The target is a bacterial DUF4258 domain-containing protein.

Target sequence: MSPLSESGRPQSPFLSTEYFREIRERADRVRITDRWILLALQRPVAESVQQDGRIKRWVYIPEERRYLRVILLADGITVHNAFFDRRFRP

Starting nanobody sequence, numbered sequentially along the chain: QVQLVESGGGLVQAGGSLTLSCVASGRTSSILLMGWFRQAPGKEREFVAAILLSVGLTNYADSVKGRFTISRDDAKNTVYLQMNSLKPEETAVYYCAAVTDGGESLLDLKADYWGQGTQVTVSS

Predicted structure:
Amino acid sequence: MSPLSESGRPQSPFLSTEYFREIRERADRVRITDRWILLALQRPVAESVQQDGRIKRWVYIPEERRYLRVILLADGITVHNAFFDRRFRP
Amino acid sequence: QVQLVESGGGLVQAGGSLTLSCVASGRTSSILLMGWFRQAPGKEREFVAAILLSVGLTNYADSVKGRFTISRDDAKNTVYLQMNSLKPEETAVYYCAAVTDGGESLLDLKADYWGQGTQVTVSS
């Protein structure tokens, strides 16, 4: 288990926005692991660019039988959001 | 503290190739991401390429995609930038940068550590 940061939050193996670090505590988001987010960063099944330049990536999570959507900033690296996307069709 | 030392800059003809190196020392285990930025005379520093050290994910500025490759050698705490098909407008000082925990975006040029830079000059 990695040591906690000075703010008391676990350190992540990726860059993320402060917004994302805050919303990860929501009941519908708290079970989304760093491992699943890294999978979306490494091996997405789909990617598209939003009008604001942010990037959507999708990955299938077998343990949940659902697709995870990860939202990156325009830099293609910084995680801004992650949630299960019931409407995504591969 | 983290120290970054670039090397490999020099003079090269347009269409040529060059490899830059950046050696990290100090508390290197705290680094999440390493990258390259460049600054041409009279211009703002701009992002070139980055590698997320946890999984090797890379990202490139649109202007260099397909011509530049960032890579790493974890045993040597070294990151490389292979630059192919160089253009005169890529003449700049190239800086190595490192981001530790707490960074939000490379778009804001908010790296925690910077090297001194290495000059790349591409002649026509």

All structures and effects on binding here are computed predictions, not measurements.

Problem 1. The starting nanobody is the incumbent until a mutant beats it. How does L32M/V55Y/D101H/E104S compare?

Solution. Predicted binding is far weaker. In the incumbent, binder L32 rests on target P13, V55 on target L38 and Q42, and D101 on target Q11, while E104 forms a salt bridge with target R21. The mutant has no reliable bound arrangement, and no single change can be blamed.

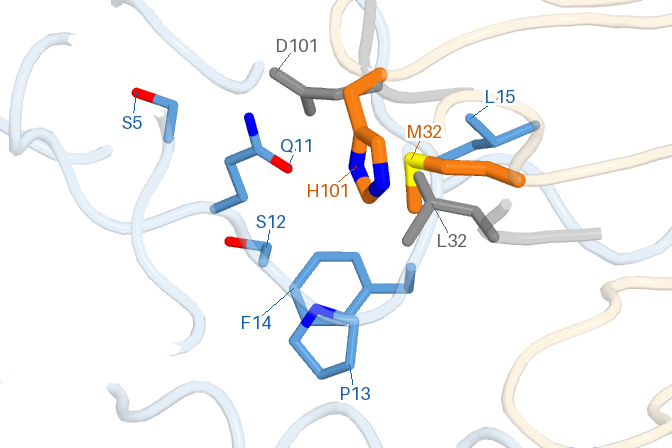
L32M and D101H near target Q11, P13 and L15, with old side chains gray, new ones orange and target residues blue. In every panel, a dashed line is a polar contact in that particular model; the text goes by what most predictions agree on, which may be fewer bonds.

Problem 2. What does L57F, in CDR2, do?

Solution. It is predicted to be very harmful. Binder L57 lies against target L41, and with phenylalanine the nanobody cannot be placed with confidence. Both side chains are hydrophobic, so the ring's size or shape is the likely problem.

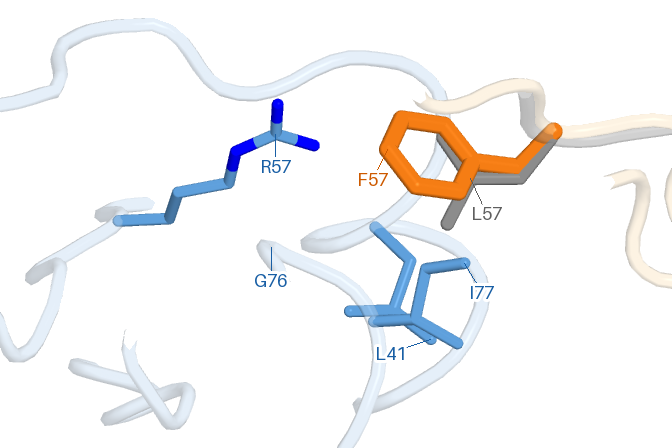
L57F overlaid on the incumbent's pose, beside target L41, R57, G76 and I77.

Problem 3. Does shortening a CDR3 acid with E104D matter?

Solution. The change is predicted to be harmless but brings no gain, so the incumbent stays. Binder E104 pairs with target R21, hydrogen-bonds through its backbone to target T78 and touches the like-charged target E18. Aspartate keeps no steady contact, and binder V55 leaves target Q42. Losing an attraction and a repulsion together may roughly cancel.

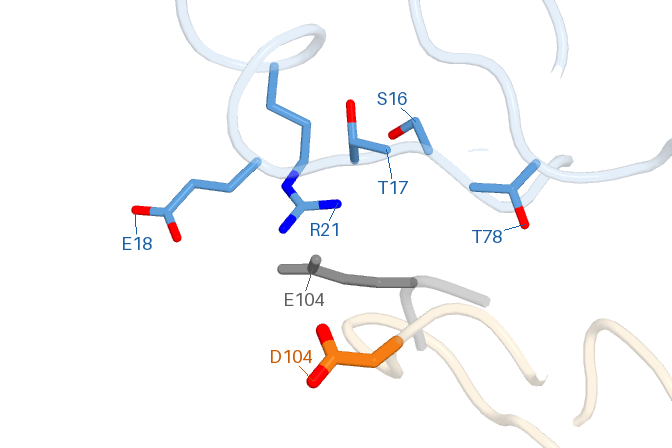
E104D with target E18, R21 and T78.

Problem 4. How does L33F, in CDR1, fare?

Solution. Computed binding goes down sharply. Binder L33 sits against the hydrophobic target residues L15 and I77, whereas the mutant finds no dependable placement. There is probably too little room for a ring.

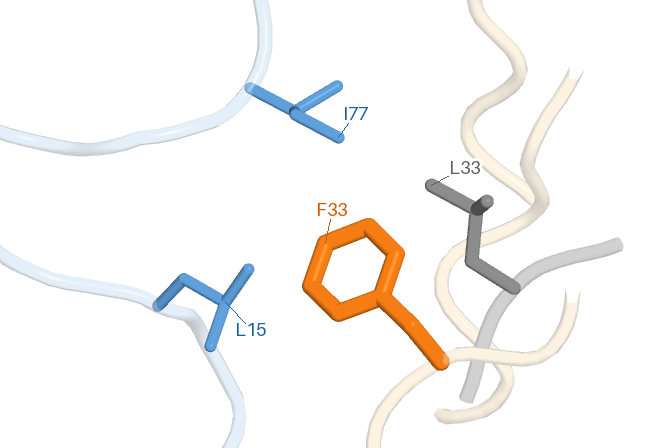
L33F beside target L15 and I77.

Problem 5. What follows from L32W, one position earlier?

Solution. The modelled interaction gets much weaker. Binder L32 touches target P13, but with tryptophan the complex is too uncertain to read. The bulky indole may not fit against this target loop.

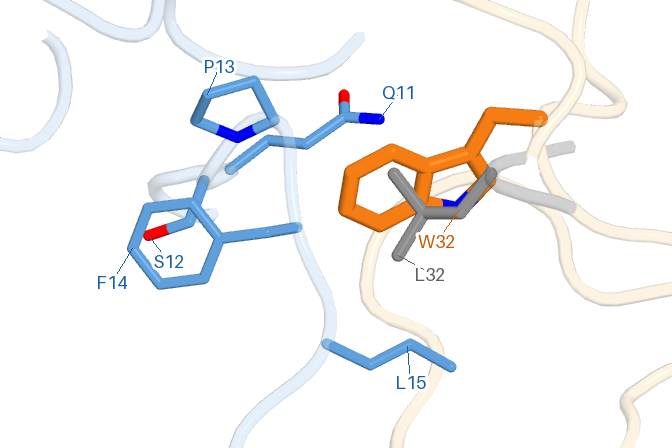
L32W beside the target loop from Q11 to L15.

Problem 6. What about L32N?

Solution. It is predicted to impair binding. Asparagine trades the contact with target P13 for one with L15 and a hydrogen bond to Q11. CDR3 gains contacts with target E18 and T78, but loses the salt bridge to R21 and a backbone hydrogen bond to D75. A polar amide may suit this largely nonpolar patch less well than leucine.

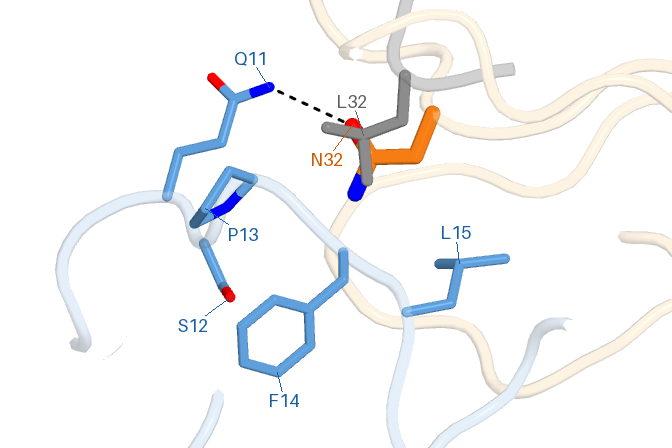
L32N with target Q11, P13 and L15.

Problem 7. What is the effect of L33A?

Solution. Predicted binding is stronger, and this mutant becomes the incumbent. Alanine still touches target L15 but no longer reaches I77. Binder N59 and E104 gain hydrogen bonds to the target backbone at A74 and E18 respectively, and binder S105 meets target T78. The salt bridge to target R21 goes, as do the contacts of binder L32 with target P13 and binder N59 with target I77. Taken with L33F, this suggests that a small residue here lets the surrounding loops settle better.

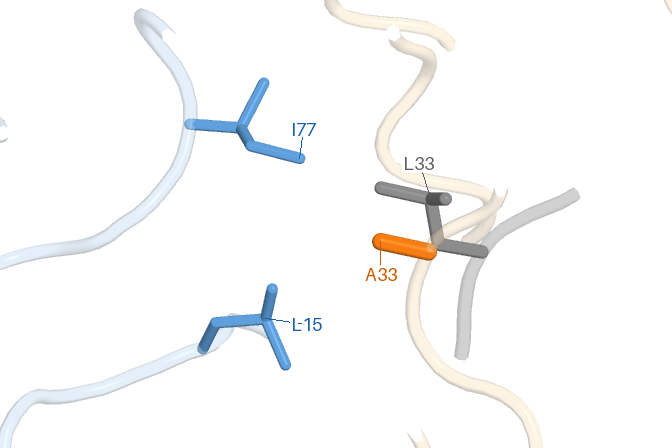
L33A beside target L15 and I77.

Problem 8. With A33 carried forward, what does L32G do?

Solution. Computed binding goes down. Binder L32 now leans on target L15, whereas glycine holds no lasting contact, and binder L106 loses its backbone hydrogen bond to target D75. Position 32 seems to need a medium-sized nonpolar side chain.

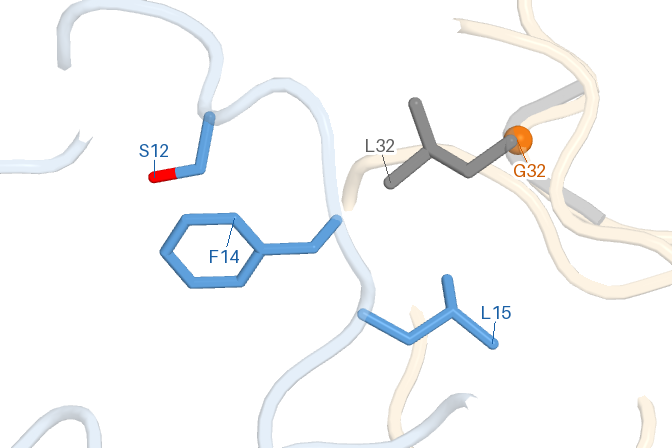
L32G near target S12, F14 and L15.

Problem 9. How does G103P, in CDR3, compare?

Solution. The change is predicted to be harmful. The backbone of binder G103 hydrogen-bonds to target R21, while proline only grazes target L15, S16 and T78. Binder S105 gains a hydrogen bond to target D75, but CDR3 loses contacts with target E18, L73 and T78. Proline's rigid backbone probably disallows the loop shape that glycine permits.

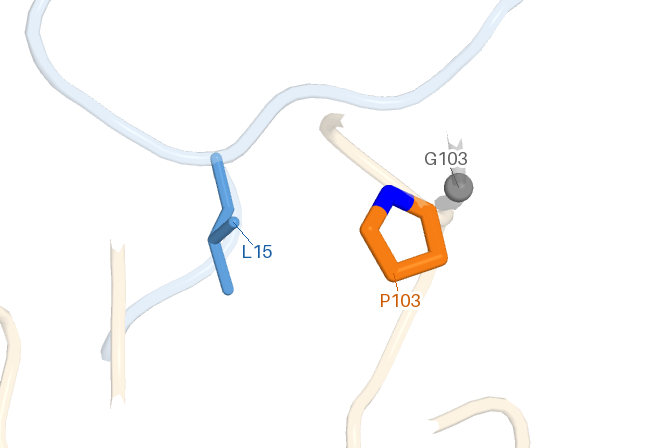
G103P beside target L15.

Problem 10. What does L57F do now that the binder carries A33?

Solution. Predicted binding is again far weaker. Phenylalanine touches target L41 and I77 just as leucine does, and binder N59 loses its hydrogen bond to the backbone of target A74. The ring may displace its neighbours, though the contacts alone hardly explain so large a drop.

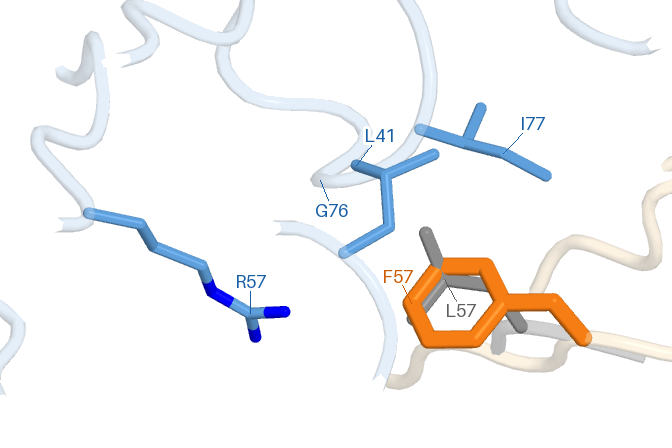
L57F among target L41, R57, G76 and I77.

Problem 11. What happens with S105E, in CDR3?

Solution. It is predicted to impair binding severely. Glutamate keeps serine's contact with target T78 and also reaches L73. However, binder L107 comes off target L73, and binder E104 loses target T17 and its hydrogen bond to the target backbone at E18. The longer, charged side chain appears to unseat the residues around it.

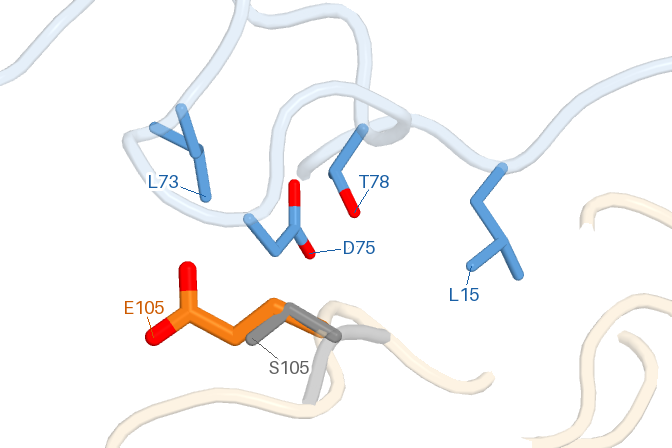
S105E with target L73, D75 and T78.

Problem 12. How does L32D/I51L/T100N/E104D fare?

Solution. Computed binding falls steeply, and no trustworthy complex emerges. In the incumbent, binder I51 and T100 only brush the target, while L32 covers target L15 and E104 engages target T17 and E18. A charge at position 32 is a plausible culprit, given L32N, but this mutant does not isolate it.

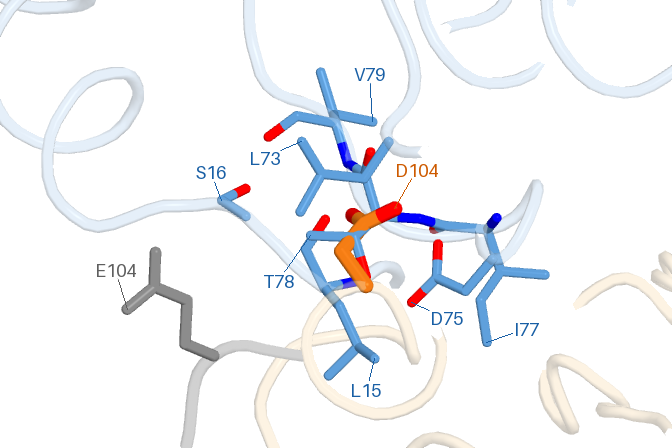
E104D overlaid on the incumbent's pose, near target L15, S16, D75 and T78.

Problem 13. What results from L52M/S54P/L57K/D101E?

Solution. The modelled interaction gets far weaker, with the binder's position left uncertain. In the incumbent, binder L52 and L57 cover target F14, L41 and I77. Binder S54 hydrogen-bonds to the backbone of target P13, and the backbone of binder D101 to target R9. Proline removes a hydrogen-bond donor and lysine brings charge to a hydrophobic patch, so either could contribute.

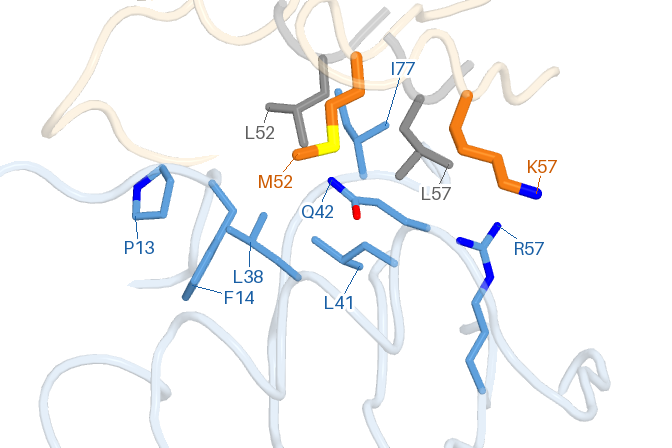
L52M and L57K near target F14, L41 and I77.

Problem 14. Does T100D, in CDR3, alter the prediction?

Solution. Predicted binding is about the same, and the change is not kept. Threonine and aspartate both merely skim target L15, which probably explains why a charge is tolerated.

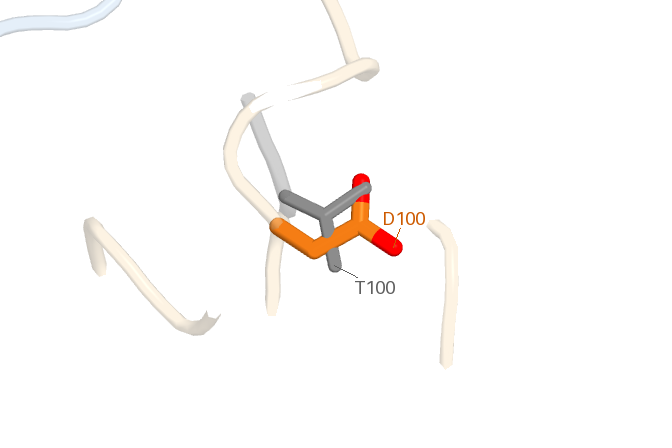
T100D, with no target residue close enough to be drawn.

Problem 15. What does A50G/I51V/V99T/L106S do?

Solution. Together these changes are predicted to be harmful. Glycine largely gives up the contact of binder A50 with target I77, and S106 lacks the backbone hydrogen bond that binder L106 makes to target D75. Binder positions 51 and 99 touch the target much as before. The nanobody shifts, and its E104 and S105 lose contacts with target T17, E18 and T78. Smaller side chains may leave the loops less supported, though their separate effects are unknown.

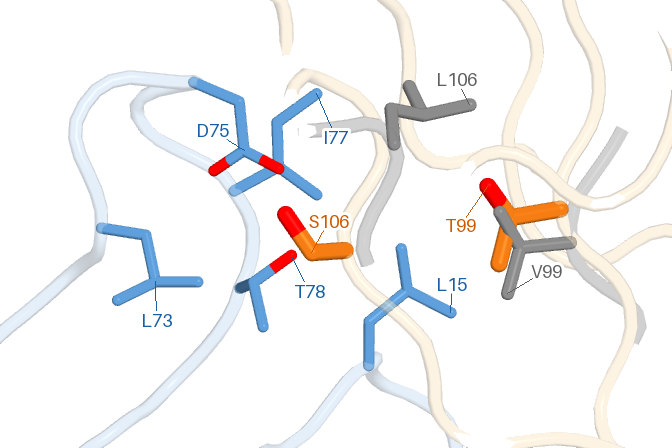
L106S and V99T near target L15, L73, D75 and T78.

Problem 16. How does D101F, in CDR3, compare?

Solution. Computed binding goes up, and F101 joins A33 in the incumbent. The backbone hydrogen bond from binder D101 to target R9 gives way to phenylalanine lying against target P3. Binder L32 adds contacts with target P13 and F14, although binder L106 loses its hydrogen bond to target D75. Aromatic rings often sit well on proline, and the added nonpolar contact may outweigh the lost bonds.

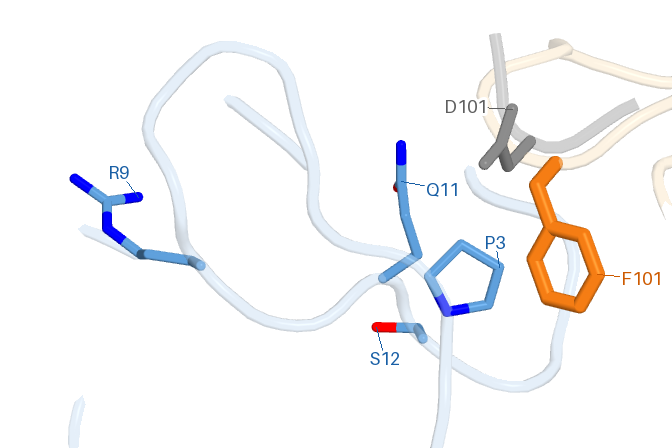
D101F with target P3, R9, Q11 and S12.

Problem 17. What follows from L32I/S54T/V55I/L109S?

Solution. The set is predicted to improve binding, and all four changes are carried forward. Binder I32 keeps hold of target P13, F14 and L15, and binder T54 preserves the hydrogen bond to the backbone of target P13. Binder I55 reaches target L41 as well as L38 and Q42. Binder position 109 has no stable contact before or after, and binder N59 loses its hydrogen bond to the backbone of target D75. Fuller coverage of the target helix by I55 is a reasonable explanation, but no change can be credited alone.

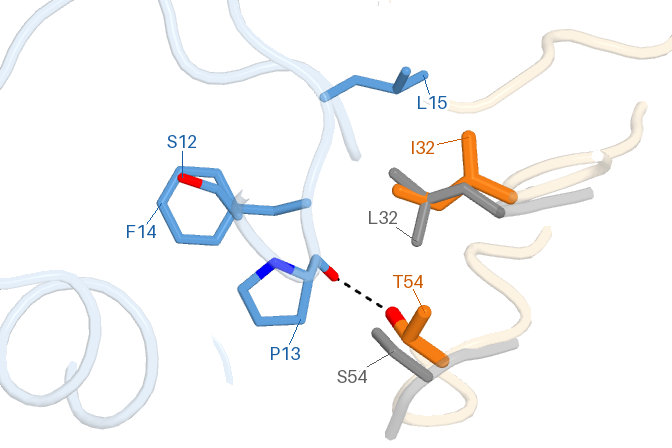
L32I and S54T beside target S12, P13, F14 and L15.

Problem 18. What does reversing a charge with E104R do?

Solution. Predicted binding is weaker, so the incumbent stays. Despite the like charge of target E18, binder E104 lies against it and target T17, and hydrogen-bonds to the E18 backbone. Arginine only skirts target L15, S16, R21 and T78. Binder N59 regains its bond to target D75 and binder F101 meets target Q11, without making up the loss. Since E104D shed contacts harmlessly in the starting design, arginine's bulk or its charge near target R21 may be the extra cost.

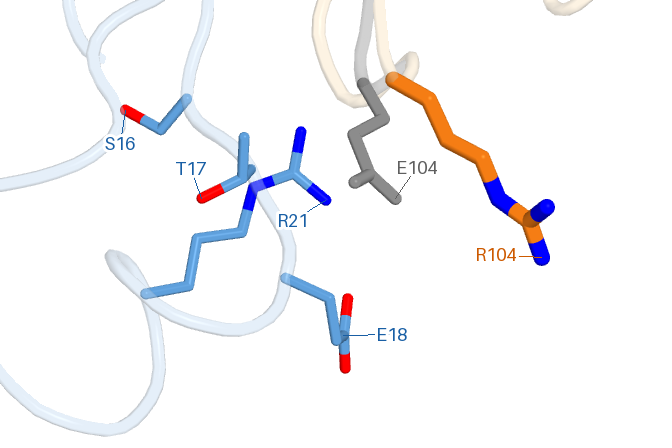
E104R with target S16, T17, E18 and R21.

The best design overall is the mutant from Problem 17, which carries L32I/L33A/S54T/V55I/D101F/L109S. Its interface is modelled with confidence, and its predicted binding is far stronger than that of the starting nanobody.

Final sequence: QVQLVESGGGLVQAGGSLTLSCVASGRTSSIIAMGWFRQAPGKEREFVAAILLTIGLTNYADSVKGRFTISRDDAKNTVYLQMNSLKPEETAVYYCAAVTFGGESLLDSKADYWGQGTQVTVSS

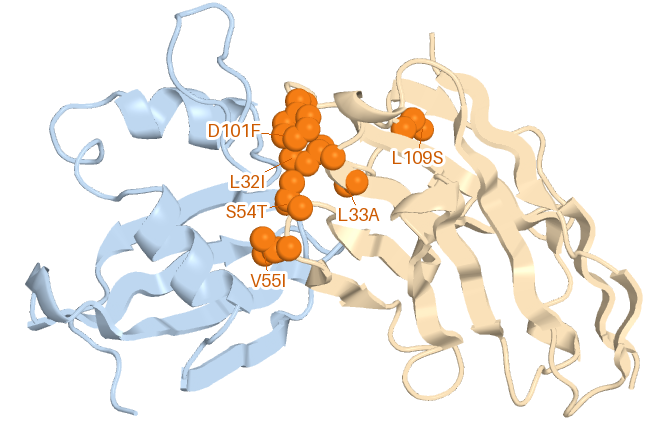
The whole final complex, with the target pale blue, the binder pale orange and side chains that differ from the start as orange spheres.

The predictions favor a binder that covers target P13 to L15, the helix at L38 to Q42, and I77 with medium-sized aliphatic side chains, here binder I32, L52, I55 and L57. They favor a small residue at binder position 33 and phenylalanine over aspartate at 101. The best design also keeps a hydroxyl side chain at 54 and asparagine at 59, both positions hydrogen-bonding to the target backbone. Binder G103 to L107 runs along target T17, E18, R21 and the L73 to T78 stretch, doing best with flexible glycine at 103, an acid at 104 and compact serine at 105.

In the binder, the predictions argue against aromatic rings at 32, 33 and 57, glycine or asparagine at 32, proline at 103, arginine at 104 and glutamate at 105.